# Residue replacements in a minibinder against a bacterial ADP-ribosyltransferase family protein

The target was a bacterial HYD1 signature containing ADP-ribosyltransferase family protein.

Target sequence: MAGFEPSVSLGTAPKGTTLYHYTNQKGLNGILESKEIWPSLKANNPKDARFGDGHYLSDIKPGTKSPKELALSFVRVPNQHKFTHFVEIDVSGLEIHQGVNRKDVFIIFGNQNLDISNRIVSSGKVECG

Starting binder sequence: SAERERELEELARRNRRRIRRARRALRRAGRRLRREGSEESRARYRHVRRRLIQAEMDLESHNDYAAFLRAQ

All structures and outcomes described here are model-based predictions, and none was tested experimentally.

Step 1. S61→N replaced a serine on the binder's second helix that hydrogen-bonded to target K47 and K82. The variant was predicted to engage the target less strongly than the starting design and was dropped. N61 still bonded to K82 and lay against it but lost the bond to K47, suggesting that the small hydroxyl fitted better between these lysines.

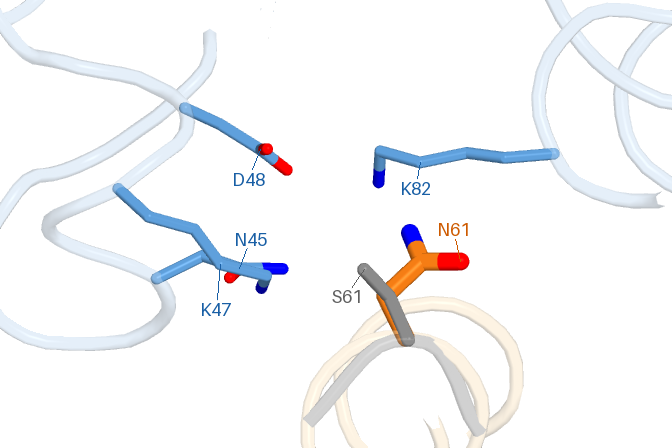
S61→N is shown with the old side chain in gray, the new one in orange, and target N45, K47, D48 and K82 in blue. The close-ups each come from a single predicted structure, whose polar contacts are dashed; a bond that most other predictions lack is treated as absent in the text.

Step 2. R49→N replaced a second-helix arginine that formed a salt bridge with target E33. It lowered predicted affinity, and R49 stayed. The shorter, neutral asparagine only grazed E33, so loss of the charge pair was the likely cause.

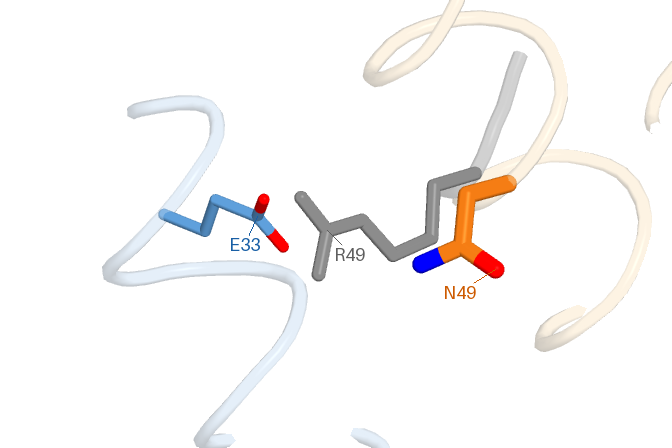
R49→N is shown beside target E33.

Step 3. H62→Y + Y65→R altered the second helix, where H62 brushed target K47 and Y65 rested against target K47 and V77. Judged against the starting design, the pair conferred greatly diminished predicted binding and was discarded. The binder could not be placed reliably, leaving no contacts to interpret. Repulsion between the new arginine and K47, or crowding by the new tyrosine, may have contributed.

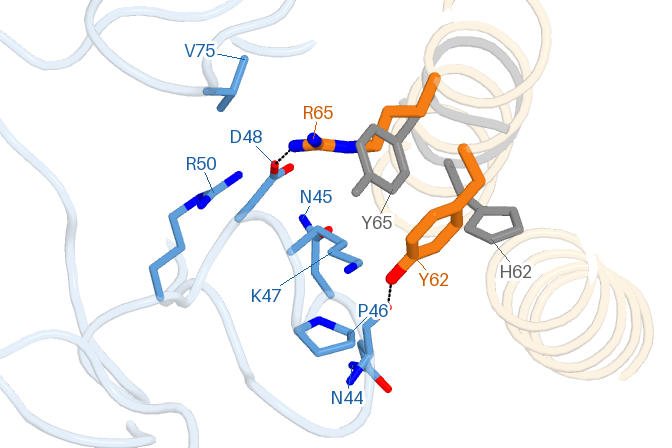
H62→Y + Y65→R is shown with nearby target residues, including N45, P46, K47 and D48.

Step 4. N15→Y + R18→Y changed first-helix residues that met target N44, N15 through a hydrogen bond to its backbone and R18 through packing. The variant was predicted to engage the target far less strongly than the starting design and was not kept. No dependable binding geometry emerged. The aromatic rings may have been a poor match for this polar loop.

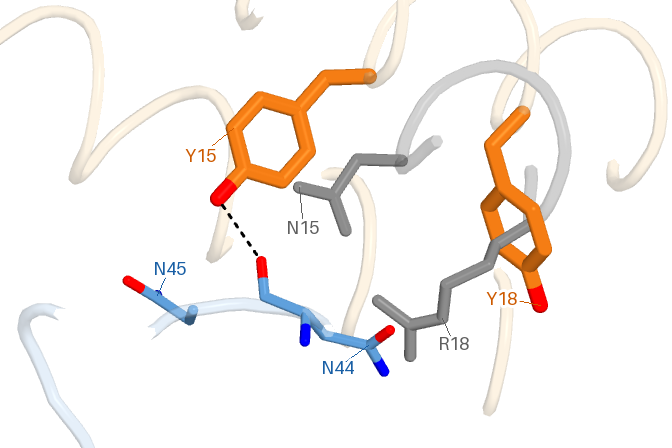
N15→Y + R18→Y is shown beside target N44 and N45.

Step 5. L11→N + R14→Q also altered the first helix. Binder L11 lay against target P46, while R14 contacted target A43 and hydrogen-bonded to its backbone and to target N44. The pair sharply lowered predicted affinity and was dropped. The binder's position was uncertain, and the loss could have come from removing the nonpolar leucine, the long arginine, or both.

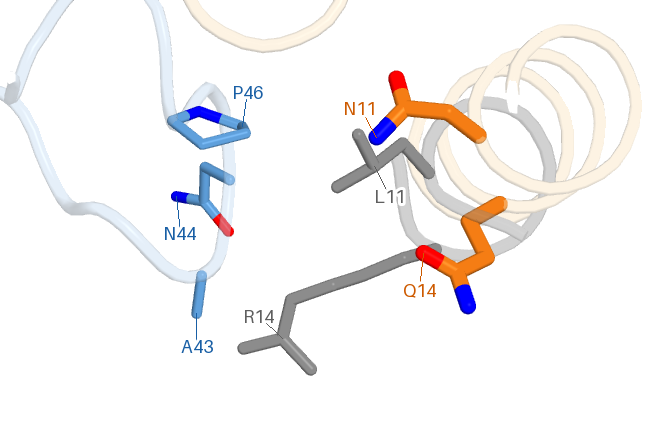
L11→N + R14→Q is shown with target A43, N44 and P46.

Step 6. L11→H + H47→Q changed a residue on each binder helix, L11 against target P46 and H47 against target W38. Relative to the starting design, it conferred much weaker predicted binding and was rejected. The modelled complex was too uncertain to explain why, although either replacement could have disturbed packing against a target ring.

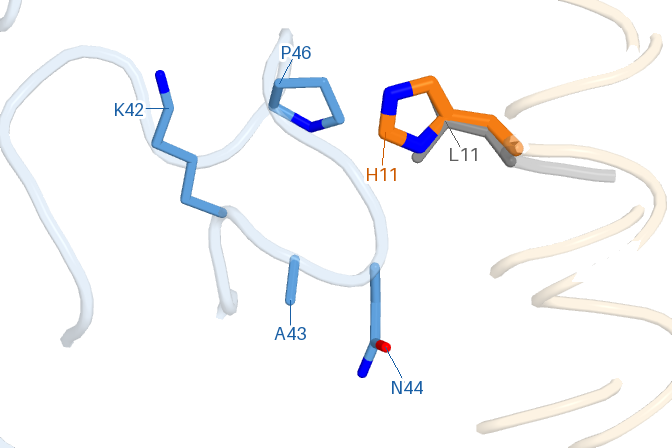
L11→H is shown with target K42, A43, N44 and P46.

Step 7. R50→A shortened a second-helix side chain that lay across target G30, S34 and W38. The variant was predicted to engage the target more strongly than the starting design and became the best design so far. A50 retained contact with W38, while binder H47 gained a hydrogen bond to target E36 and binder E56 settled against target K26. Removing bulk probably let the neighbouring side chains seat better.

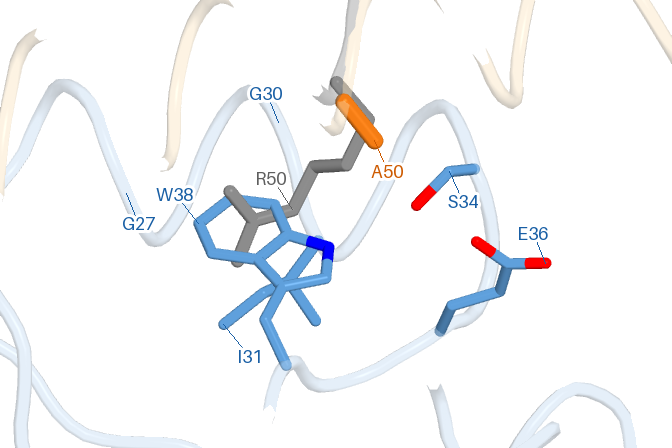
R50→A is shown with target G27, G30, I31, S34, E36 and W38.

Step 8. N15→L + F68→I replaced the first-helix asparagine bonded to the backbone of target N44 and a second-helix phenylalanine resting on target V77 and P78. The pair left predicted affinity about unchanged and was not adopted. L15 lay against N44 without the hydrogen bond, and I68 reached target N79 as well as V77 and P78. Both sites may tolerate an aliphatic side chain, although opposing effects could have cancelled.

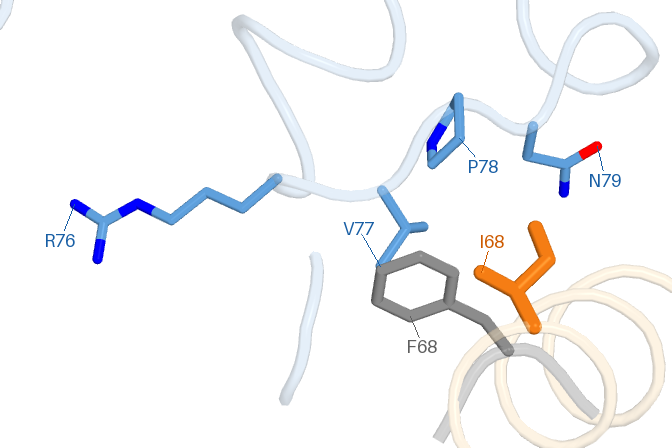
F68→I is shown with target R76, V77, P78 and N79.

Step 9. R14→Y + M57→S replaced the arginine bonded to target A43 and N44 and a second-helix methionine lying over target K26 and G27. Judged against the best design so far, it conferred greatly diminished predicted binding and was discarded. Y14 still bonded to N44 but lost A43. S57 exchanged the methionine's packing for a hydrogen bond to target N24, and binder I53 gained contact with target G30. These gains apparently did not make up for the lost contacts.

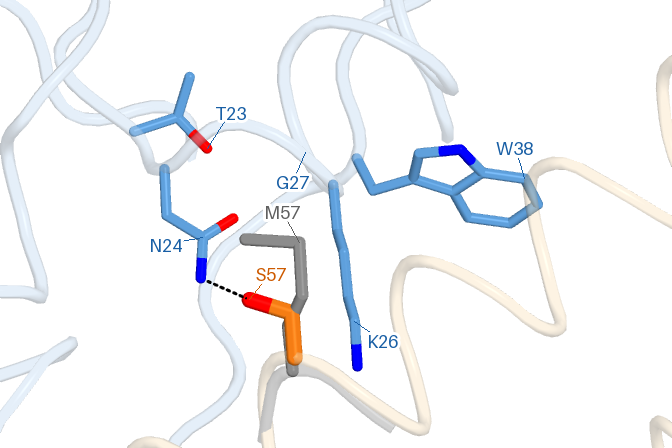
M57→S is shown with target T23, N24, K26, G27 and W38.

Step 10. R14→F + A50→F replaced the same arginine at target A43 and N44, along with the alanine touching target W38. The variant was predicted to engage the target less strongly than the best design so far and was set aside. F14 touched N44 without hydrogen bonding, while F50 spread over target G30, I31, S34, E36 and W38. The lost bonds may have outweighed this broader contact, or the ring at position 50 may have brought back unwanted bulk.

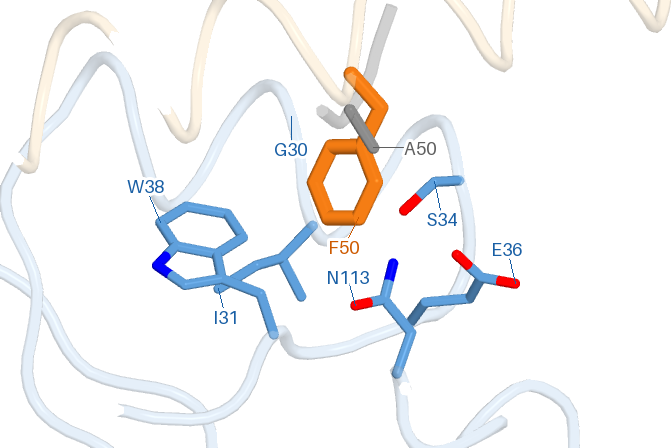
A50→F is shown with target G30, I31, S34, E36, W38 and N113.

Step 11. R14→N + D64→L changed the arginine at target A43 and N44 and a second-helix aspartate hydrogen-bonded to target N79. The pair greatly lowered predicted affinity and was not retained. N14 preserved the hydrogen bonds but not the packing against A43, and L64 lay against target H81 with no bond to N79. Either the shorter reach at position 14 or a nonpolar group at a polar site could have been responsible.

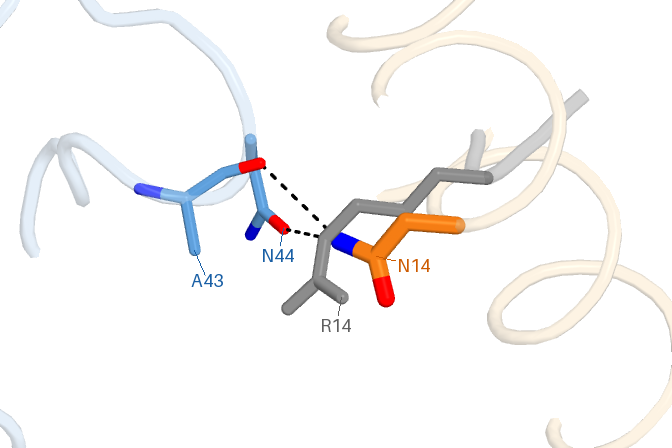
R14→N is shown beside target A43 and N44.

Step 12. Q54→M + D58→N altered the middle of the second helix. Q54 rested on target W38, while D58 touched and hydrogen-bonded to target N45, close to the like charge of target D48. Compared with the best design so far, the pair conferred far weaker predicted binding and was dropped. M54 contacted target I31 and W38, N58 kept only a backbone hydrogen bond with N45, and binder R14 lost its bond to target N44. Weakening this polar network plausibly cost more than removing the charge repulsion gained.

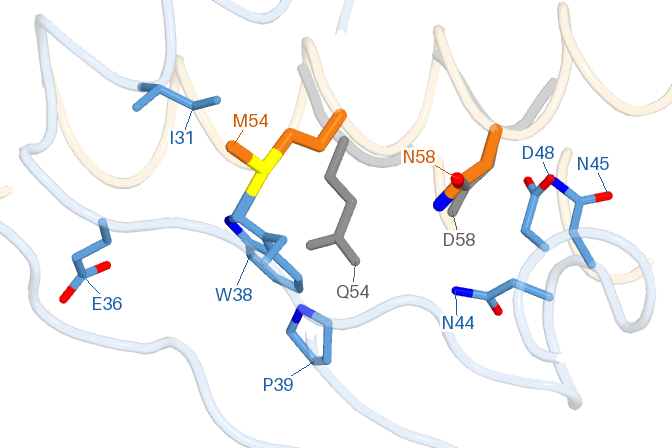
Q54→M + D58→N is shown with surrounding target residues, including I31, W38, N44, N45 and D48.

Step 13. R14→T + Q54→L replaced the arginine bonded to target A43 and N44 and the glutamine against target W38. The variant was predicted to engage the target far less strongly than the best design so far and was rejected. No reliable bound arrangement was obtained, so contacts could not explain the result. Threonine may have been too short to stand in for arginine, but the leucine could also have contributed.

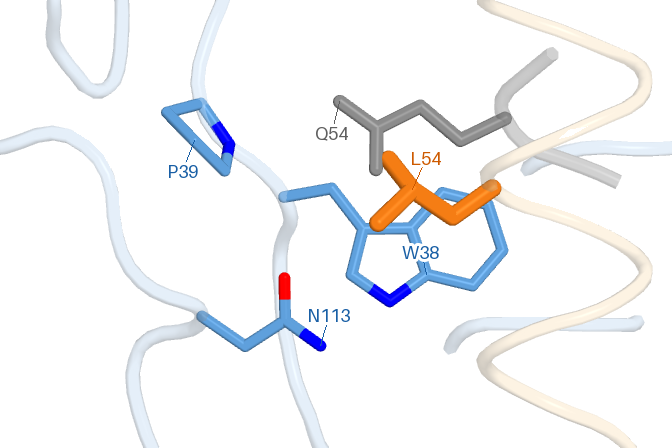
Q54→L is shown with target W38, P39 and N113.

Step 14. R51→G + Y65→D changed two second-helix residues: R51, by then without a steady target contact, and Y65, which lay against target K47 and V77. The pair raised predicted affinity and joined R50→A in the best design so far. G51 only grazed target W38, and D65 contacted K47 while sitting near the like charge of target D48. Binder H47 gained packing against target E36, and binder L69 against K47, but hydrogen bonds from binder D58 to target N45 and from binder S61 to K47 disappeared. These mixed changes offered no clear explanation, although smaller side chains may have let the helix settle differently.

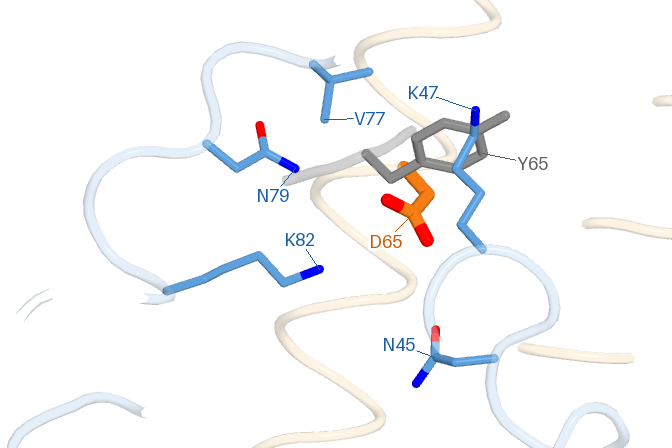
Y65→D is shown with target N45, K47, V77, N79 and K82.

Step 15. H62→N + D65→N replaced a histidine in marginal contact with target N45 and the new aspartate beside target K47 and D48. Judged against the best design so far, the pair conferred improved predicted binding, and both replacements were carried forward. N62 made no lasting contact, while N65 stayed against K47. Binder D58 lost its backbone hydrogen bond with N45, binder S61 lost a bond to D48, and binder L69 left K47. Relief of repulsion with D48 plausibly outweighed these losses, though neither replacement was tested alone.

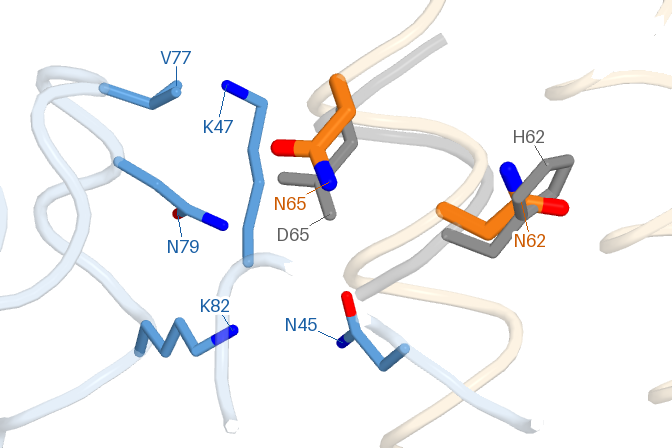
H62→N + D65→N is shown with target N45, K47, V77, N79 and K82.

Step 16. I53→N replaced a second-helix isoleucine lying against target K26. The variant was predicted to engage the target less strongly than the best design so far, and I53 stayed. N53 still touched K26, and binder A50 and M57 gained contacts with target G30 and N24, respectively, so the contacts alone did not explain the decline. Isoleucine probably suited the lysine's hydrocarbon stem better than a polar amide did.

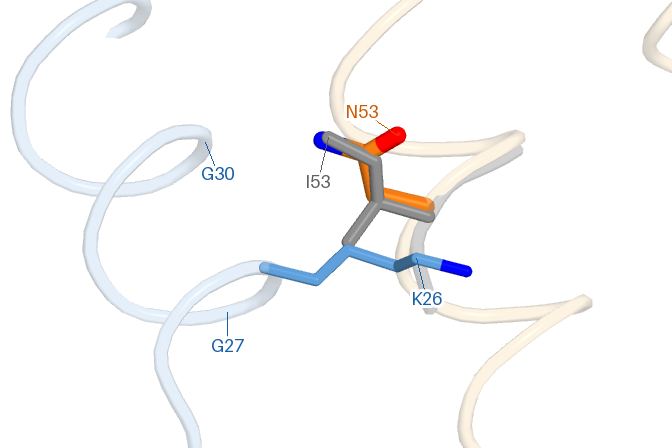
I53→N is shown with target K26, G27 and G30.

Step 17. A50→W + S61→Y replaced the alanine, then in light contact with target G30, S34 and W38, and the serine hydrogen-bonded to target K82. The pair sharply lowered predicted affinity and was discarded. W50 covered target G27, G30, I31, S34, E36 and W38, bonding to S34 and the E36 backbone. Y61 bonded to target N24 and leaned on K82. Binder H47 lost contact with W38, and binder F68 took over from D64 against target N79. Despite their added contacts, the large rings probably disturbed the fit of the surrounding helix.

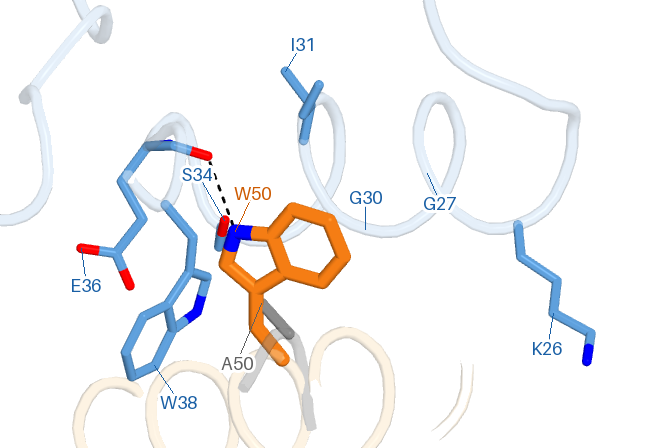
A50→W is shown with target K26, G27, G30, I31, S34, E36 and W38.

The best design overall came from step 15 and differed from the start by R50→A + R51→G + H62→N + Y65→N. It was predicted to bind far better than the starting design, and its interface was modelled with confidence.

Final binder sequence: SAERERELEELARRNRRRIRRARRALRRAGRRLRREGSEESRARYRHVRAGLIQAEMDLESNNDNAAFLRAQ

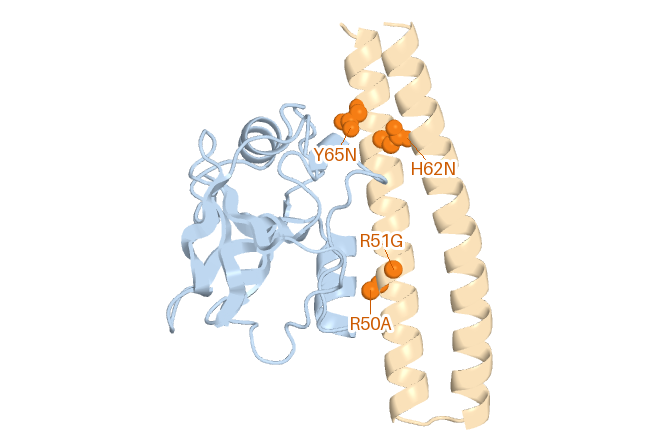
The final complex is shown with the target in pale blue, the binder in pale orange, and the side chains that differ from the start as orange spheres.

On the binder's first helix, the predictions favored keeping nonpolar L11 against target P46, and R14, N15 and R18 along the target loop at A43 and N44. Every variant lacking R14 fared worse, which suggests a need for a long hydrogen-bond donor, although each also carried a second replacement.

On the second helix, single replacements supported positive R49 opposite target E33, small A50 near target W38, hydrophobic I53 against target K26, and the small hydroxyl of S61 at target K82. The rest of the modelled interface placed binder R46 at target E33, H47 and Q54 at target W38, acidic E56 at target K26, M57 at target G27, polar D64 at target N79 and H81, and hydrophobic F68 at target V77 and P78. Paired replacements favored glycine at binder position 51 and compact, neutral asparagines at 62 and 65. The predictions argued against bulk at binder positions 50 and 61, breaking the salt bridge to target E33, and a polar amide at position 53. Broader contact alone was not a dependable route to stronger predicted binding.